# Editing a nanobody against a PRC-barrel protein

Target, a PRC-barrel domain-containing protein from Pseudohalioglobus lutimaris (possibly one domain of it): MYLMKKQQPVVTSITRARFPQKRKLLGLRGRQLGDVECCGIDLRSGEVKYIELTTPGQNIRIAWCRVGIDEPSGAFRLLGDAGYN

Starting nanobody: DVQLVESGGGLVQAGGSLRLSCAASGFTFSDYLMYWGRQAPGKGREWVSGINTNGTETAYASSVKGRFTISRDNAKNTLYLQMNNLKPEDTALYYCVKYGIRIVGGTFIGPTPSYWGQGTQVTVSS

The site includes the target's strand residues Thr15 and Arg18, the adjoining loop residues Phe19 and Pro20, and a second loop from Leu43 to Gly46. Initially, the binder's CDR2 meets target Thr15, and its CDR3 reaches both Arg18 and the second loop. Numbering runs sequentially along each chain, not by an antibody scheme.

All structures and binding changes here are computer predictions, not laboratory measurements. Each design edits the best binder so far, called the reference, and is compared with it.

## Design 1: isoleucine in place of Phe108

Is this variant likely to gain or lose affinity?

Prediction: Likely to gain, so it becomes the reference. In CDR3, Phe108 packs against target Phe19 and forms a backbone hydrogen bond with target Arg18. Isoleucine keeps both and adds packing against target Ala17, Arg18 and Ile41, suggesting that its compact, branched shape fits this largely nonpolar patch better. Binder Asn52 also gains contact with target Thr15.

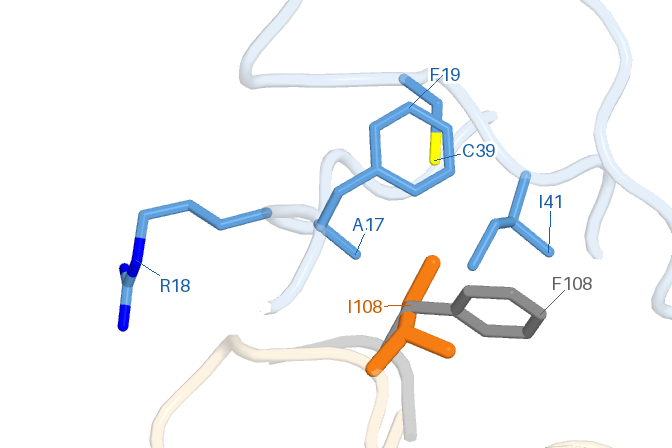
Isoleucine (orange) in place of Phe108 (gray), with target Ala17, Arg18, Phe19 and Ile41 in blue. Here and below, any dashes link polar atoms that lie close in one sampled model; only those that persist from model to model count as bonds in the text.

## Design 2: serine in place of Ile101

What does this edit do to the strength of the complex?

Prediction: It weakens it greatly, leaving no reliable binding pose. Ile101, in CDR3, rests against target Ile41. Small, polar serine probably cannot replace that hydrophobic contact.

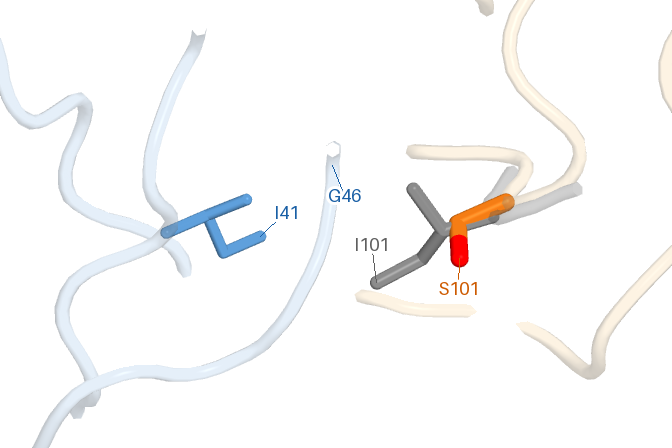
Serine in place of Ile101, near target Ile41 and Gly46.

## Design 3: aspartate in place of Glu57

How does this edit change binding?

Prediction: It boosts binding and is carried forward. Both acidic side chains pack against target Thr15 from CDR2 and hydrogen-bond to it, while framework Trp47 loses a hydrogen bond to the target's Arg44 backbone. These contacts do not explain the gain, though the shorter aspartate may be easier to hold in place.

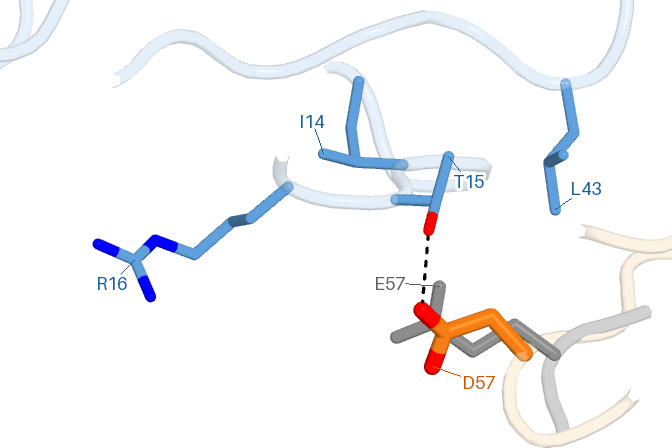
Aspartate in place of Glu57, near target Ile14, Thr15 and Arg16.

## Design 4: leucine in place of Gly50

How does this variant stack up against the reference?

Prediction: Far behind it, with no dependable pose. Gly50, in CDR2, only grazes target Leu43. Leucine might seem a natural partner, but there is probably no room for it.

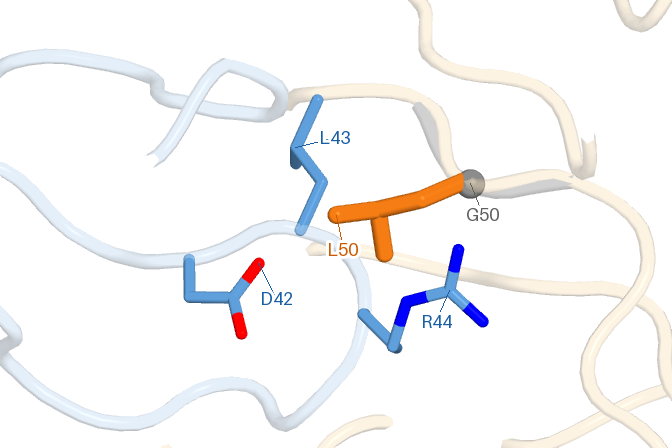
Leucine in place of Gly50, overlaid on the reference pose near target Leu43 and Arg44.

## Design 5: isoleucine in place of Leu33, valine in place of Tyr99, leucine in place of Ile101

Is affinity likely to rise or fall?

Prediction: Likely to rise, and all three edits enter the reference. In CDR1, Ile33 keeps leucine's contact with target Leu43 but not with Thr15. In CDR3, Val99 only skims the target loop, giving up tyrosine's packing and its hydrogen bonds to the Leu43 and Arg44 backbone. Leu101 packs against target Ile41 and Gly46, which isoleucine now only brushes.

Binder Tyr35 gains contact with target Arg44, while binder Trp47 and Ala59 lose their hold on target Leu43. Better nonpolar fit may outweigh the lost bonds, but no single edit can take the credit.

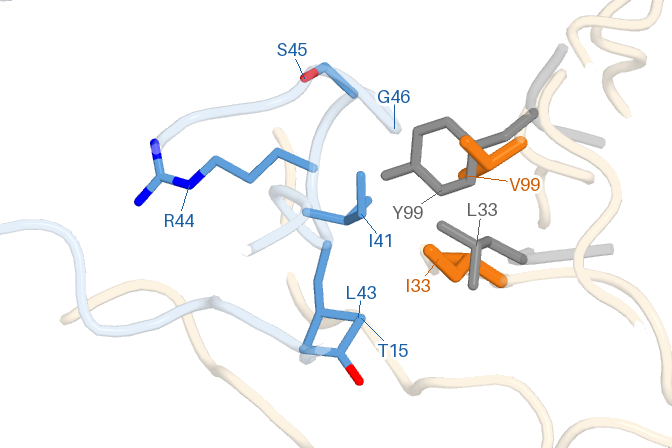
Valine in place of Tyr99 and isoleucine in place of Leu33, near target Thr15 and Leu43 to Gly46.

## Design 6: tryptophan in place of Asp57

What happens to the strength of the complex?

Prediction: It drops sharply, and no trustworthy pose emerges. Aspartate accepts a hydrogen bond from target Thr15. Tryptophan's bulky ring is a poor substitute and probably crowds the strand.

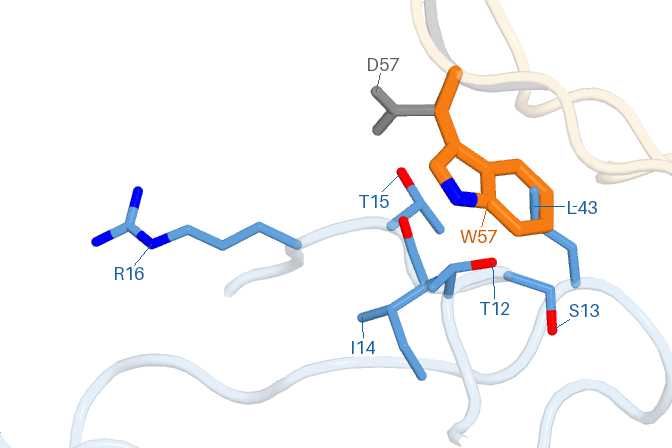
Tryptophan in place of Asp57, overlaid on the reference pose near target Ile14, Thr15 and Arg16.

## Design 7: arginine in place of Gly50

How does binding change?

Prediction: It erodes severely, with no reliable pose. Charged arginine fares like nonpolar leucine here, suggesting that the obstacle beside target Leu43 is size.

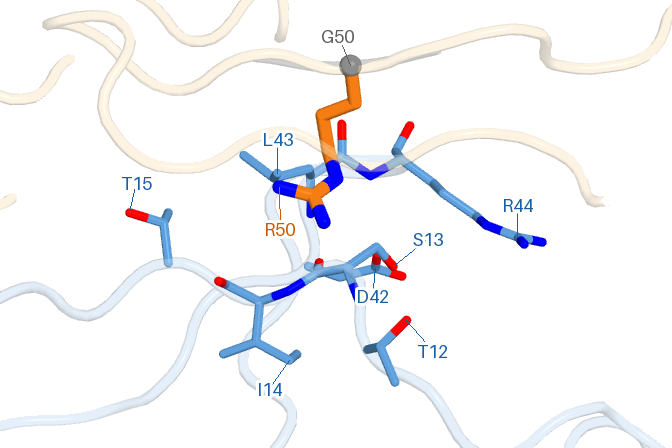
Arginine in place of Gly50, overlaid on the reference pose near target Asp42, Leu43 and Arg44.

## Design 8: glutamine in place of Asn52, proline in place of Gly106, glycine in place of Thr107

Where does this variant stand against the reference?

Prediction: Far behind, without a credible pose. In the reference, Asn52 hydrogen-bonds to target Thr15, Gly106 and Thr107 bond to target Arg18, and Thr107 packs against target Pro20. Glutamine lengthens the first side chain, proline lacks a backbone NH, and glycine has no hydroxyl or methyl group. Any of these could be responsible.

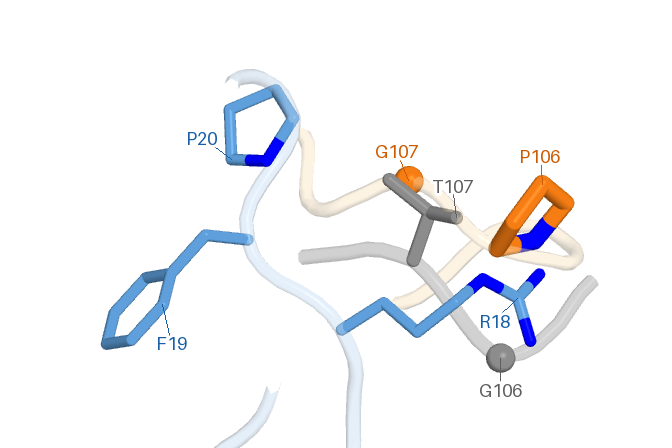
Glycine in place of Thr107 and proline in place of Gly106, overlaid on the reference pose near target Arg18 to Pro20.

## Design 9: tyrosine in place of Gly50, glycine in place of Asp57, threonine in place of Ile108

Is this variant likely to gain or lose affinity?

Prediction: Likely to lose a great deal, as no convincing pose appears. Tyrosine adds bulk beside target Leu43, glycine removes a partner of target Thr15, and threonine brings a hydroxyl to the patch around target Phe19. Crowding at binder position 50 would fit earlier results, but the effects cannot be separated.

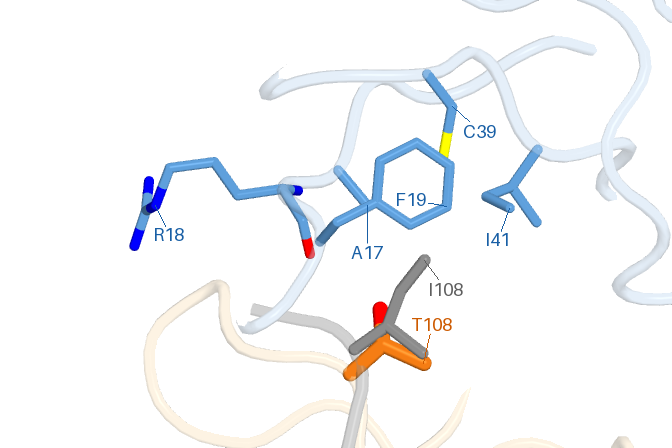
Threonine in place of Ile108, overlaid on the reference pose near target Ala17, Phe19 and Ile41.

## Design 10: aspartate in place of Thr58, aspartate in place of Gly105, leucine in place of Ile108

What do these edits do to the complex?

Prediction: They weaken it. Asp58, like threonine, only brushes the target, and Asp105 keeps glycine's backbone bond to target Arg18. Leu108 retains the backbone bond and the contact with target Phe19, but loses packing against Ala17, Arg18 and Ile41. Binder Tyr35 and Leu101 also lose contacts, with target Arg44 and Gly46 respectively. Looser packing is a plausible cause, though no edit is isolated.

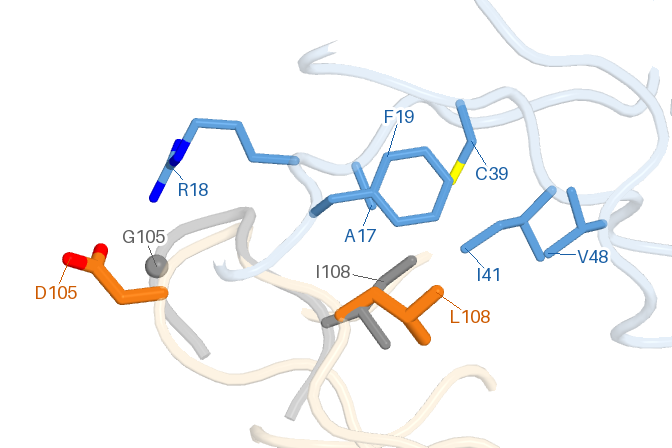
Leucine in place of Ile108 and aspartate in place of Gly105, near target Ala17, Arg18, Phe19 and Ile41.

## Design 11: tryptophan in place of Asn52

How does this edit affect binding?

Prediction: It erodes binding badly, and no dependable pose remains. The small amide of Asn52, in CDR2, packs against target Thr15 and hydrogen-bonds to it. A large ring probably cannot reproduce that close polar fit.

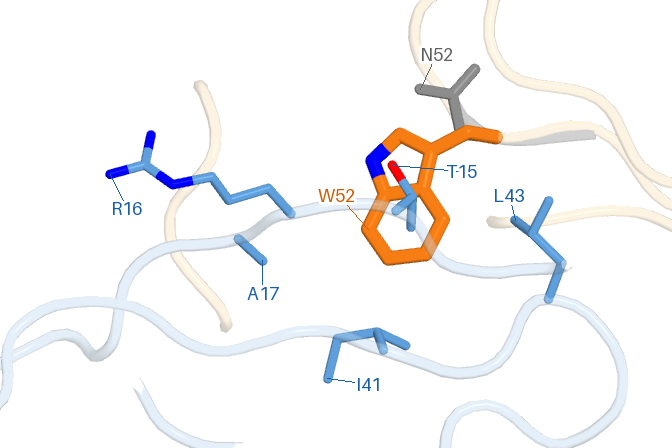
Tryptophan in place of Asn52, overlaid on the reference pose near target Thr15, Arg16 and Ala17.

## Design 12: arginine in place of Asp57

How does this variant compare with the reference?

Prediction: It falls far behind. Arginine still packs against target Thr15, but its hydrogen bond goes to the target's Ile14 backbone instead. Binder Ile108 also loses contact with target Ile41. Position 57 seems to favor a short acceptor over a long, positive donor.

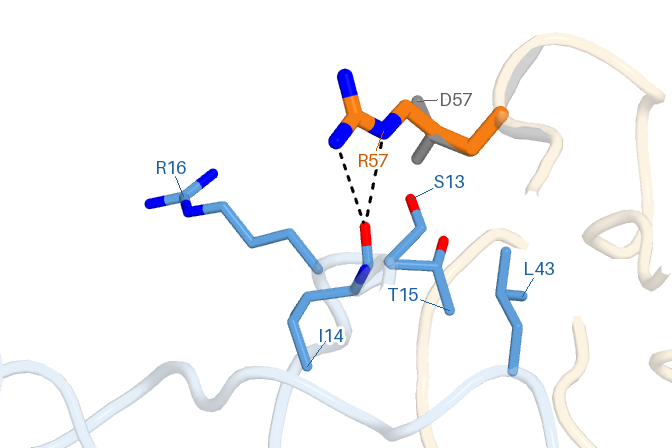
Arginine in place of Asp57, near target Ile14, Thr15 and Arg16.

## Design 13: histidine in place of Ile108

Is affinity likely to go up or down?

Prediction: Down steeply, with no credible pose. Histidine's flat, polar ring is probably a poor match for target Ala17, Phe19 and Ile41, where isoleucine nestles.

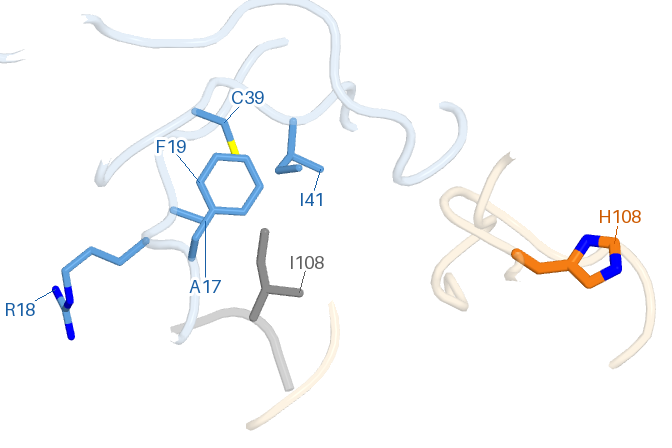
Histidine in place of Ile108, overlaid on the reference pose near target Ala17, Phe19 and Ile41.

## Design 14: serine in place of Thr107

What does this edit do to the strength of the complex?

Prediction: It weakens it. Serine keeps the hydrogen bond to target Arg18 but loses the packing against target Pro20. Threonine's extra methyl group therefore appears to matter at this CDR3 position.

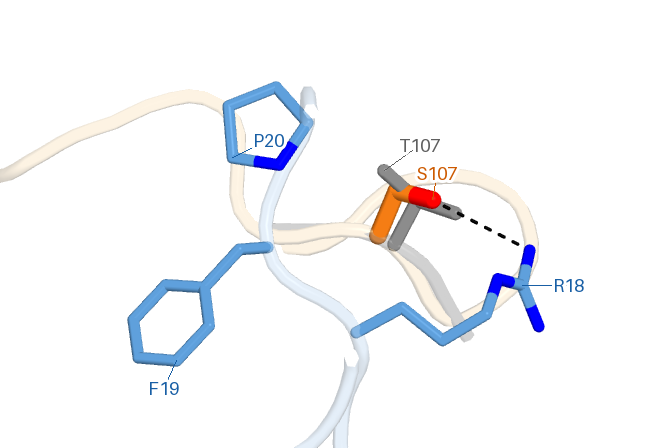
Serine in place of Thr107, near target Arg18, Phe19 and Pro20.

## Design 15: tyrosine in place of Val99, isoleucine in place of Leu101, phenylalanine in place of Ile108

How do these edits change binding?

Prediction: They erode it greatly. All three restore starting residues. Tyr99 regains its bonds to the target's Leu43 and Arg44 backbone, and Ile101 still packs against target Ile41 and Gly46, but Phe108 loses packing against target Ala17, Arg18 and Ile41. Binder Trp47 and Ala59 recover target Leu43, while binder Tyr35 loses target Arg44. Design 1 suggests that Phe108 contributes to the drop, which the regained hydrogen bonds do not prevent.

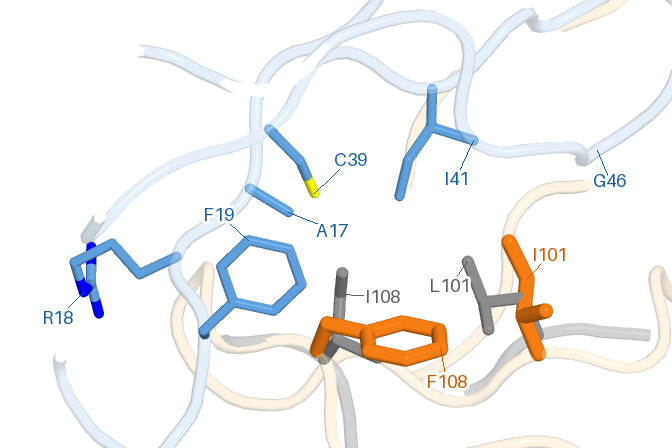
Phenylalanine in place of Ile108 and isoleucine in place of Leu101, near target Ala17, Phe19, Ile41 and Gly46.

## Design 16: glycine in place of Asp57, serine in place of Thr58, isoleucine in place of Leu101

How does this variant stack up against the reference?

Prediction: Far behind it, in a shifted pose. Gly57 loses aspartate's bond and packing with target Thr15, Ser58 grazes target Leu43 as threonine does, and Ile101 loosens the contact with target Ile41 and Gly46. Losing the Thr15 anchor may let the binder slide, though the blame cannot be assigned to one edit.

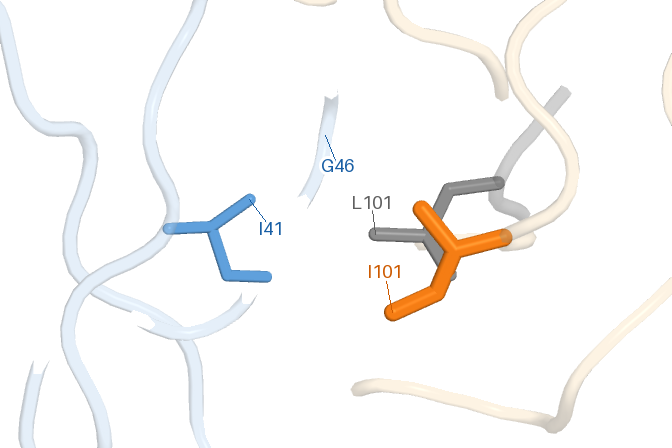
Isoleucine in place of Leu101, near target Ile41 and Gly46.

## Design 17: aspartate in place of Thr107

Is this variant likely to gain or lose affinity?

Prediction: Likely to lose heavily. Aspartate forms a salt bridge with target Arg18 but, like serine, gives up the packing against target Pro20. The new charge pair may not repay that loss and the cost of stripping water from a carboxylate.

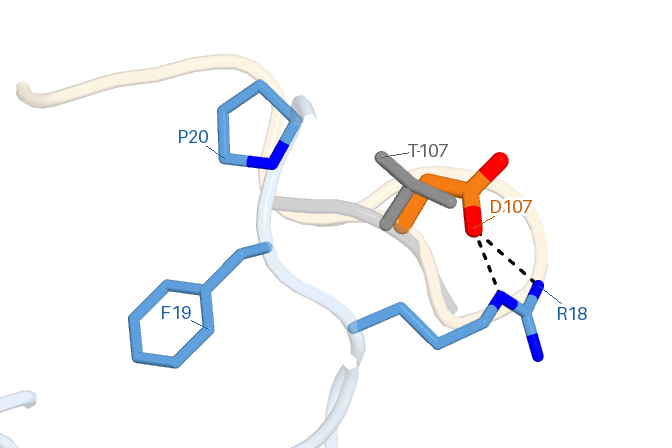
Aspartate in place of Thr107, near target Arg18, Phe19 and Pro20.

## The resulting nanobody

Design 5 is the best overall, carrying Ile33, Asp57, Val99, Leu101 and Ile108. It is predicted to bind far better than the starting nanobody, although its modelled interface is only moderately certain.

Its sequence: DVQLVESGGGLVQAGGSLRLSCAASGFTFSDYIMYWGRQAPGKGREWVSGINTNGTDTAYASSVKGRFTISRDNAKNTLYLQMNNLKPEDTALYYCVKVGLRIVGGTIIGPTPSYWGQGTQVTVSS

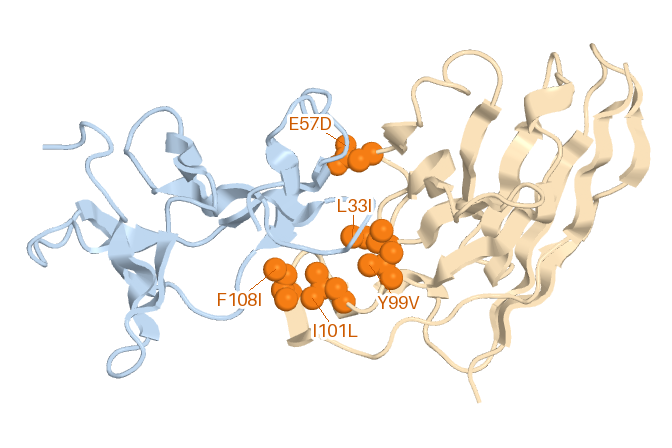
The whole final complex, with the target pale blue, the binder pale orange and side chains that differ from the start as orange spheres.

## What this target wants

The predictions favor a close nonpolar fit from CDR3: isoleucine at binder position 108 against target Ala17, Phe19 and Ile41, and a hydrophobic residue such as leucine at 101 against target Ile41 and Gly46. The binder's backbone at 105, 106 and 108 bonds to target Arg18, while threonine at 107 serves both Arg18 and Pro20.

At target Thr15, they favor short hydrogen-bonding side chains, the binder's Asn52 and Asp57. Binder Ile33 covers target Leu43, and binder Tyr35 and Trp47 pack against target Arg44. Ile33, Val99 and Leu101 are supported only as a group.

The predictions argue against bulk at binder positions 50, 52 and 57, positive charge at 57, polar residues at 101 and 108, and trading snug packing for an extra hydrogen bond or salt bridge.